# Substitutions in a minibinder against a Streptococcus transposase

The target is a transposase from Streptococcus, possibly a single domain of it.

Target sequence: MNSPITSIPGIGSRLGAIILAEIKTIHNFKNPNQLQAFAGLDPAIYQSGQMDNTGHMVKRGSSYLRYALIQAAKLISMYSPHFKAYLRLKISQGKHYNVAVTLVAKKLIRIIYHLLKNNQTFDEAKLR

Starting binder sequence: SREELRANVRLQRQRFNQALQRYEEAQQRAADDDDDDDGDDDDEDRVQEAHALLNESIQDYGRAIIRLLNN

Predicted starting complex, target first:
């Protein structure tokens, strides 16, 4: 397994393999918003009230990617000073833990998009 | 063989999906029982068991993908 996303704290070879297998190729996604929606990190996508045979095929894998990203978000919040501070900030603002973790996952999938699109490794110093 | 490894990836992805569905169902049953007088500790035990199986299945799926990529 040789991918830039395994350089992310909390994404090891197994989680990284799942994430890459569900994305297939980053070129299927024109922008980070499309990848985030595919991962089911928006409330409407998770509820799946619009699923039909065609829509179901388009959203296949979103449950798998979503769960893998939530696990990765929990881990990076433990190991990355930036994400730990981000999680703590959201909780201090009154967010429930599950909401705060989902917000971490949304930030994380957008970073994954950037690293895969540009073939770059994770750099904590570049986080804002 | 590679075909056997591909078949195992497909199998483990399906098992992961089934475990995820069972976990979501267990969570829903626990939430619904909170509105009833007869909610009990057995619902939380079922959620914990389903969660443990889900975590095991995600590891199996990841392992299957890695084996395919290494061969």

All structures and binding outcomes here are computer predictions, not measurements.

## Design 1: G62N

G62N, in the binder's second helix, is disfavored by the calculation. Asparagine adds a polar side chain where glycine has none, but neither version settles into a reliable position on the target, so there are no contacts to explain the loss. The starting binder remains the parent sequence.

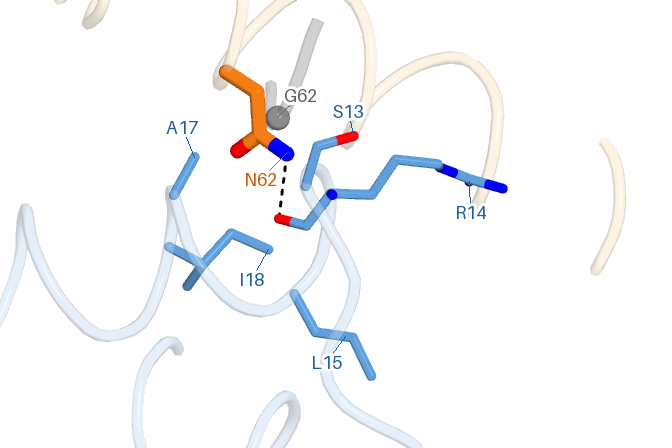
Binder substitution G62N near target S13, R14, L15, A17 and I18, with the old side chain in gray, the new one in orange and target residues in blue. Dashes in these pictures mark polar contacts in a single prediction; the discussion ignores those that don't recur across predictions.

## Design 2: R63Q and I66V

Together, R63Q and I66V score about level with the parent sequence. They remove a positive charge and shorten a hydrophobic side chain in the second helix. The binder's placement remains uncertain, and the pair is not kept.

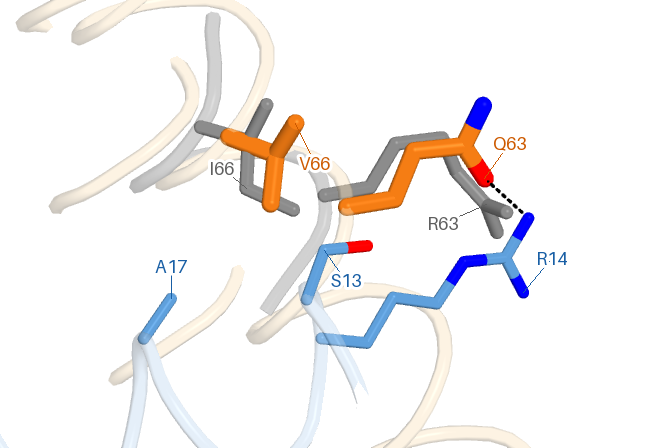
Binder substitutions R63Q and I66V with target S13, R14 and A17.

## Design 3: E24R and G62K

Combining E24R in the first helix with G62K in the second gives a predicted loss. Both make the binder more positive, but without a trustworthy docked structure, the loss cannot be traced to charge or to either position. Both are dropped.

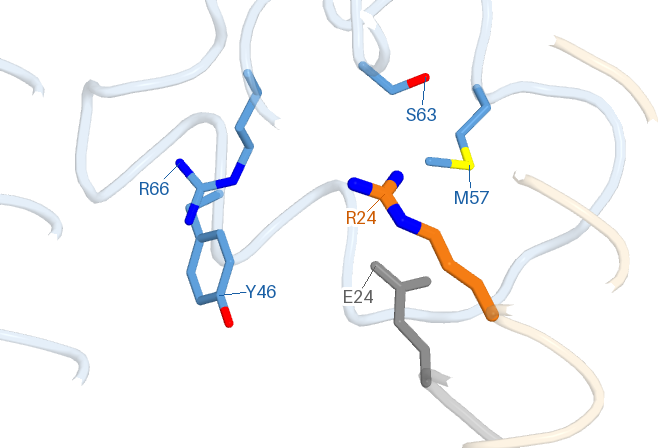
Binder substitution E24R with target Y46, M57, S63 and R66.

## Design 4: E24A

E24A leaves predicted binding essentially unchanged. Trading the acidic side chain for a methyl group still gives no well-defined complex, so this says little about what the position needs. The parent sequence stays the same.

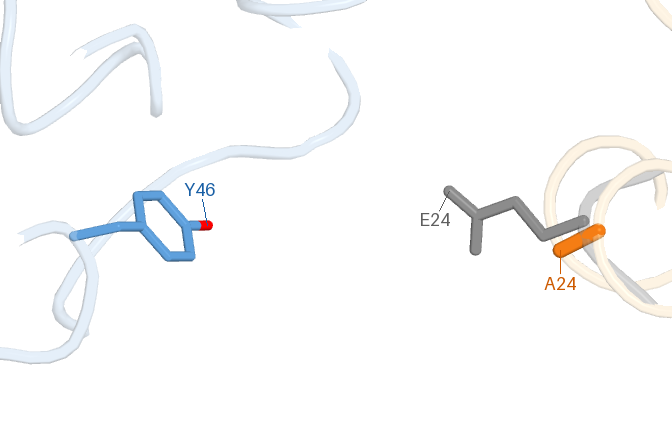
Binder substitution E24A with target Y46.

## Design 5: I58M and R63Q

The pair I58M and R63Q is favored by the calculation, and the binder now docks in a credible position. Binder M58 packs against target L15, I18, Y67 and Q71, while binder Q63 hydrogen-bonds to target R14.

Methionine is unbranched and more flexible than isoleucine, which may help it fit this largely hydrophobic patch. Glutamine may also be a better neighbor for target R14 than another arginine. R63Q brought no gain alongside I66V, which hints that M58 matters, but neither substitution is tested alone. This design becomes the parent sequence.

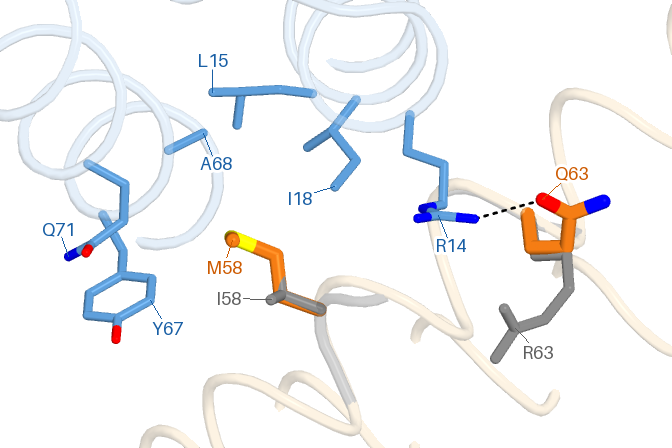
Binder substitutions I58M and R63Q with target R14, L15, I18, Y67, A68 and Q71.

## Design 6: L54A

L54A produces a large predicted gain. At this second-helix position, both leucine and alanine pack against target Y67. With alanine, however, binder Y23 and N55 also pack against that tyrosine.

The likely explanation is that leucine holds the target's ring away from the rest of the binder, whereas a methyl group keeps the contact and lets residues from both helices close in. L54A is carried forward.

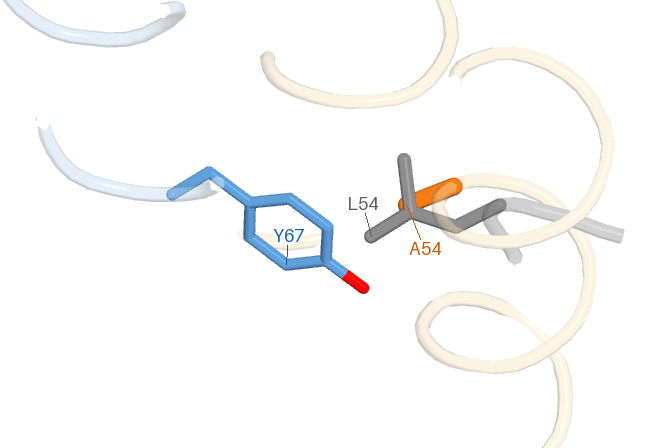
Binder substitution L54A with target Y67.

## Design 7: N55Y and I66V

N55Y with I66V is predicted to strengthen binding. Binder N55 hydrogen-bonds to target Y67 and packs against it. Its replacement, Y55, has a backbone hydrogen bond to that residue and packs against target Q71. Further along the helix, V66 lies against target S13 and R14 as I66 does, and binder Q63 gains packing on target R14.

The aromatic ring may offer target Q71 a broader surface, and the shorter valine may allow a closer approach near target R14. Their contributions cannot be separated, and both enter the parent sequence.

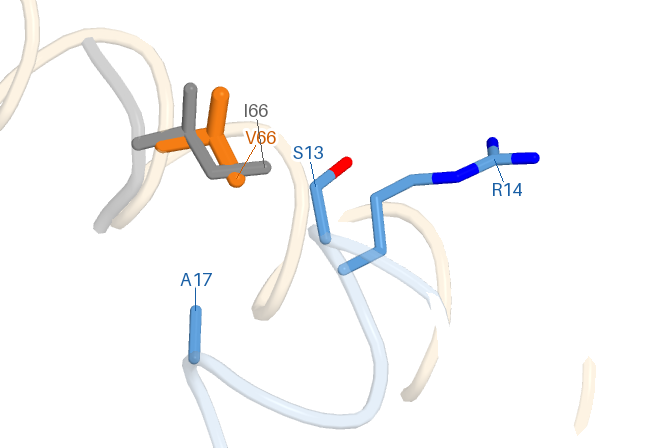
Binder substitution I66V with target S13, R14 and A17.

## Design 8: F16W and Y55W

The design carrying F16W and Y55W scores far below the parent sequence. In the first helix, binder F16 packs against target Y64 and Y67, and W16 keeps these contacts while also reaching target I18. Binder W55, like Y55, has a backbone hydrogen bond to target Y67 and packs on target Q71.

The contacts alone do not explain the loss. One or both tryptophans may be too bulky for a good fit, so touching more of the target need not help. Neither is kept.

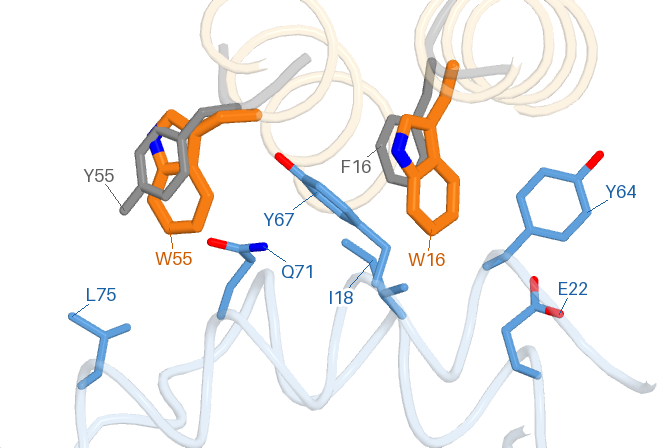
Binder substitutions F16W and Y55W with target I18, E22, Y64, Y67, Q71 and L75.

## Design 9: A54F

A54F is strongly disfavored by the calculation. Phenylalanine still packs against target Y67, but the surrounding interface deteriorates. Binder F16 loses its packing on target Y67, binder L20 loses its packing on target Y64, and binder H51 loses its backbone hydrogen bond to target Y67.

Alanine thus outscores both leucine and phenylalanine here. A large side chain at 54 seems to act as a wedge, keeping its own contact at the expense of its neighbors' contacts. A54 stays.

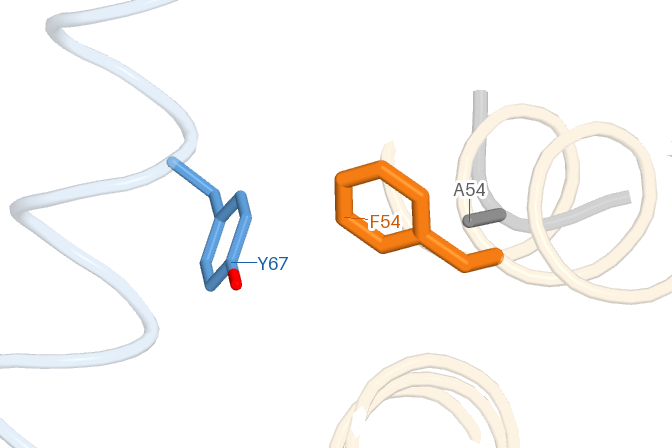
Binder substitution A54F with target Y67.

## Design 10: H51D

H51D scores above the parent sequence. Histidine at this second-helix position engages target Y67 through backbone and side-chain hydrogen bonding as well as packing. Aspartate preserves the hydrogen bonding and gives up the packing.

A compact carboxylate is a good hydrogen-bond acceptor, and it may suit the space beside the tyrosine better than a ring does. That is an inference, since no new contact accounts for the gain. D51 joins the parent sequence.

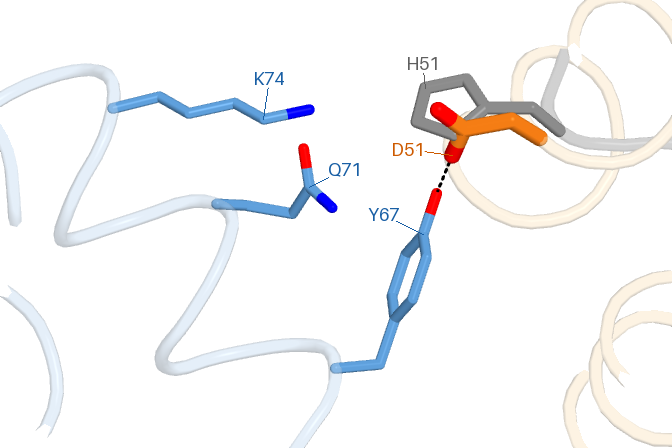
Binder substitution H51D with target Y67, Q71 and K74.

## Design 11: Q59E

Q59E makes no appreciable difference to predicted binding. Glutamine at this second-helix position only grazes target R14, whereas glutamate forms a salt bridge with it. The attraction may be offset by the cost of stripping water from the charged groups and restricting their motion. The parent sequence retains Q59.

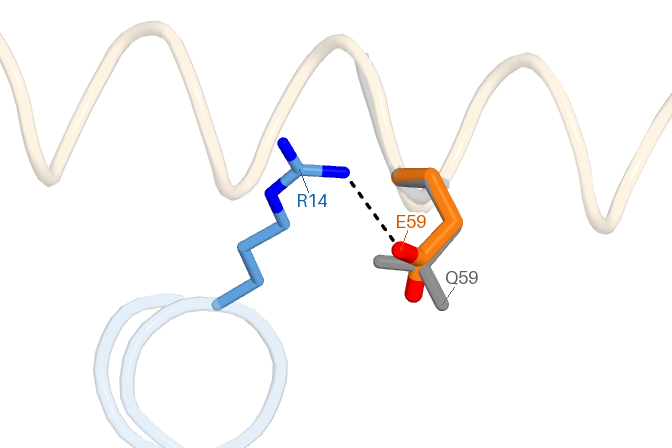
Binder substitution Q59E with target R14.

## Design 12: N17L

With N17L, the calculation shows neither a clear gain nor a clear loss. In the first helix, binder N17 hydrogen-bonds to target Y64 and packs against it. Leucine keeps only the packing, while binder R13 picks up a hydrogen bond to the same tyrosine. The exchange may roughly balance out, suggesting that the asparagine's hydrogen bond is dispensable. N17L is not adopted.

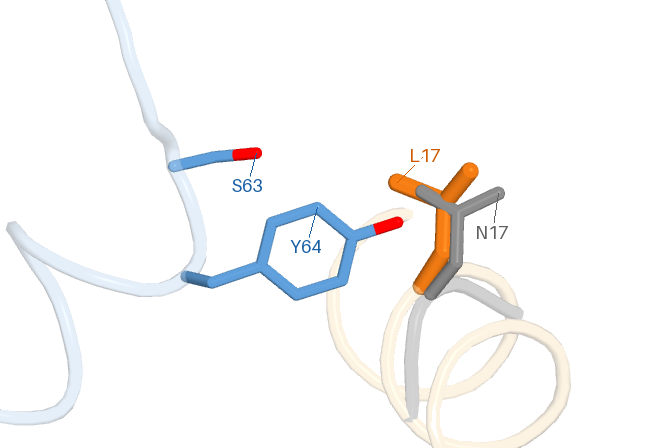
Binder substitution N17L with target S63 and Y64.

## Design 13: L69M

L69M scores about the same as the parent sequence. Near the end of the second helix, leucine makes only slight contact with target M1, and the longer methionine packs against it. Target M1 lies in a loop at the start of the chain, where mobility may limit the value of extra packing. L69 is retained.

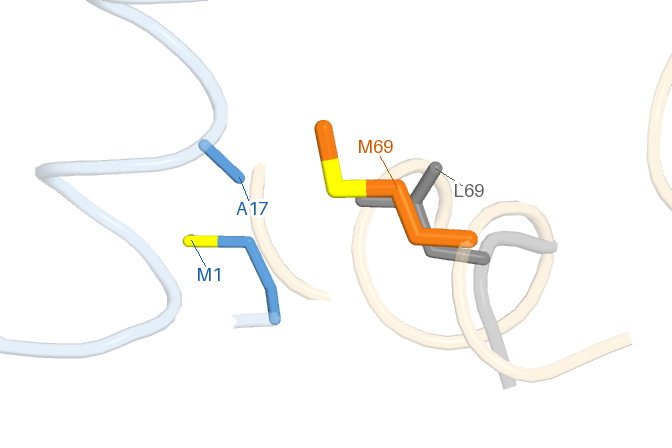
Binder substitution L69M with target M1 and A17.

## Design 14: E24K

The charge reversal E24K is neutral in the calculation. Both glutamate and lysine hydrogen-bond to target S63, whose hydroxyl can act as donor or acceptor. This position appears to tolerate a long polar side chain of either charge. The parent sequence keeps E24.

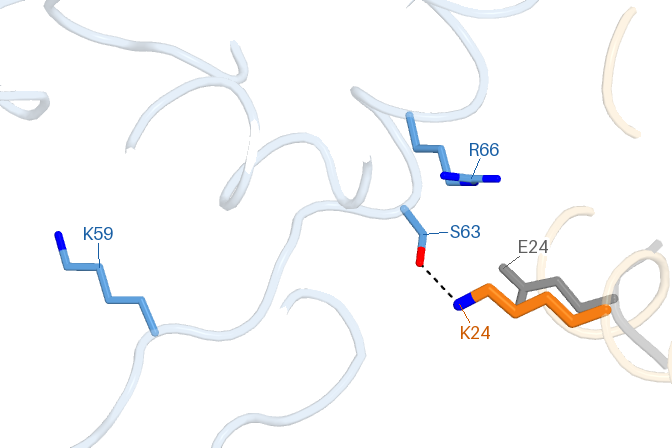
Binder substitution E24K with target K59, S63 and R66.

## Design 15: N17G

N17G yields a predicted gain. The asparagine's hydrogen bond and packing with target Y64 give way to a glancing contact from glycine. At the far end of the interface, binder V66 registers packing on target R14, a contact also seen when the valine was introduced.

Leucine and asparagine are similar in size and score alike at 17, so removing bulk may be what lets the binder seat better. Glycine usually destabilizes a helix, however, and the contacts do not settle the explanation. N17G is carried forward.

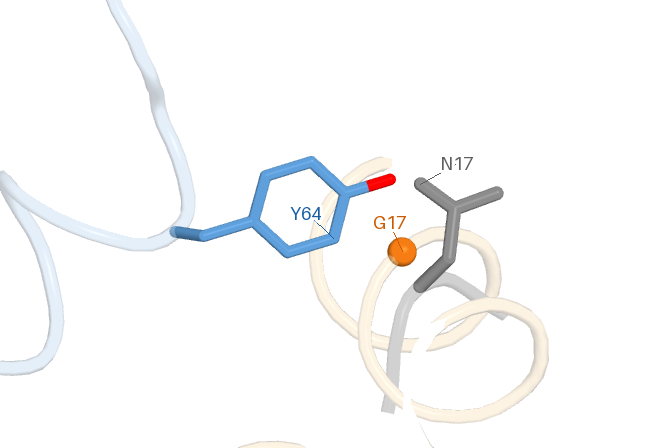
Binder substitution N17G with target Y64.

## Design 16: Y23L

Y23L is predicted to leave binding about where it is. Tyrosine and leucine at this first-helix position both pack against target Y67, suggesting that a hydrophobic surface is enough and that the ring and hydroxyl add little. The parent sequence keeps Y23.

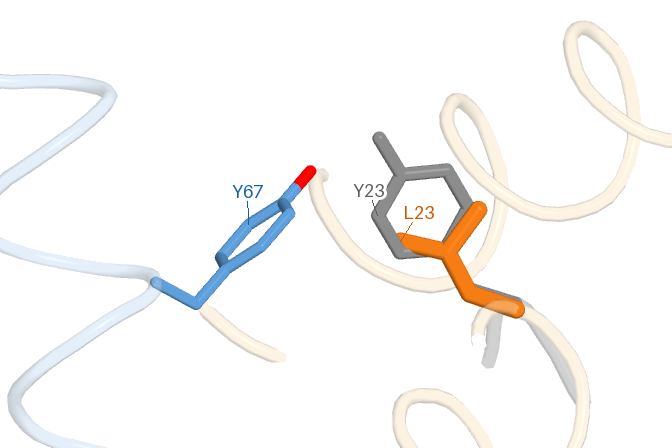
Binder substitution Y23L with target Y67.

## The resulting binder

The best design overall is design 15, which carries N17G, H51D, L54A, N55Y, I58M, R63Q and I66V. It scores far above the starting binder, and its interface is predicted with confidence.

Final binder sequence: SREELRANVRLQRQRFGQALQRYEEAQQRAADDDDDDDGDDDDEDRVQEADALAYESMQDYGQAIVRLLNN

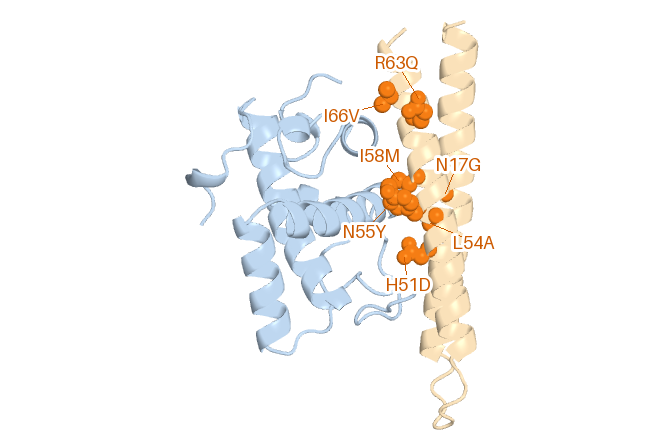
The whole final complex, with the target in pale blue, the binder in pale orange and side chains that differ from the start as orange spheres.

## What this target wants from a binder

The predictions favor two helices that close around target Y67 and cover the nearby Y64. From the first helix, binder F16 and L20 pack against both tyrosines, and Y23 packs against target Y67, a role leucine can also fill. From the second, the calculation prefers a small side chain, alanine, at 54 and a compact hydrogen-bonding one, aspartate, at 51. Beside target Y64, it prefers glycine at binder position 17.

The modelled interface continues with hydrophobic packing along the second helix. Flexible binder M58 contacts target L15, I18, Y67, A68 and Q71, and aromatic binder Y55 rests on target Q71. Binder Y61 packs on target I18, binder I65 on target A17 and I18, and binder V66 on target S13 and R14. Neutral, polar binder Q63 both hydrogen-bonds to target R14 and packs against it. The residues at 55, 58, 63 and 66 arrived in pairs, so their individual worth is uncertain, and those at 61 and 65 were never varied.

Polar contacts complete the predicted interface. Binder R13 forms a salt bridge with target E22, to which binder Y61 also hydrogen-bonds. Binder E24 forms a salt bridge with target R66, although lysine scored equally well there in an earlier parent sequence.

Above all, the predictions argue against bulk at binder position 54 and against tryptophans at 16 and 55 together. They offer no clear reward for an added salt bridge from 59 or extra packing from 69. What they favor is side chains sized to let both helices sit closely against the target's two tyrosines.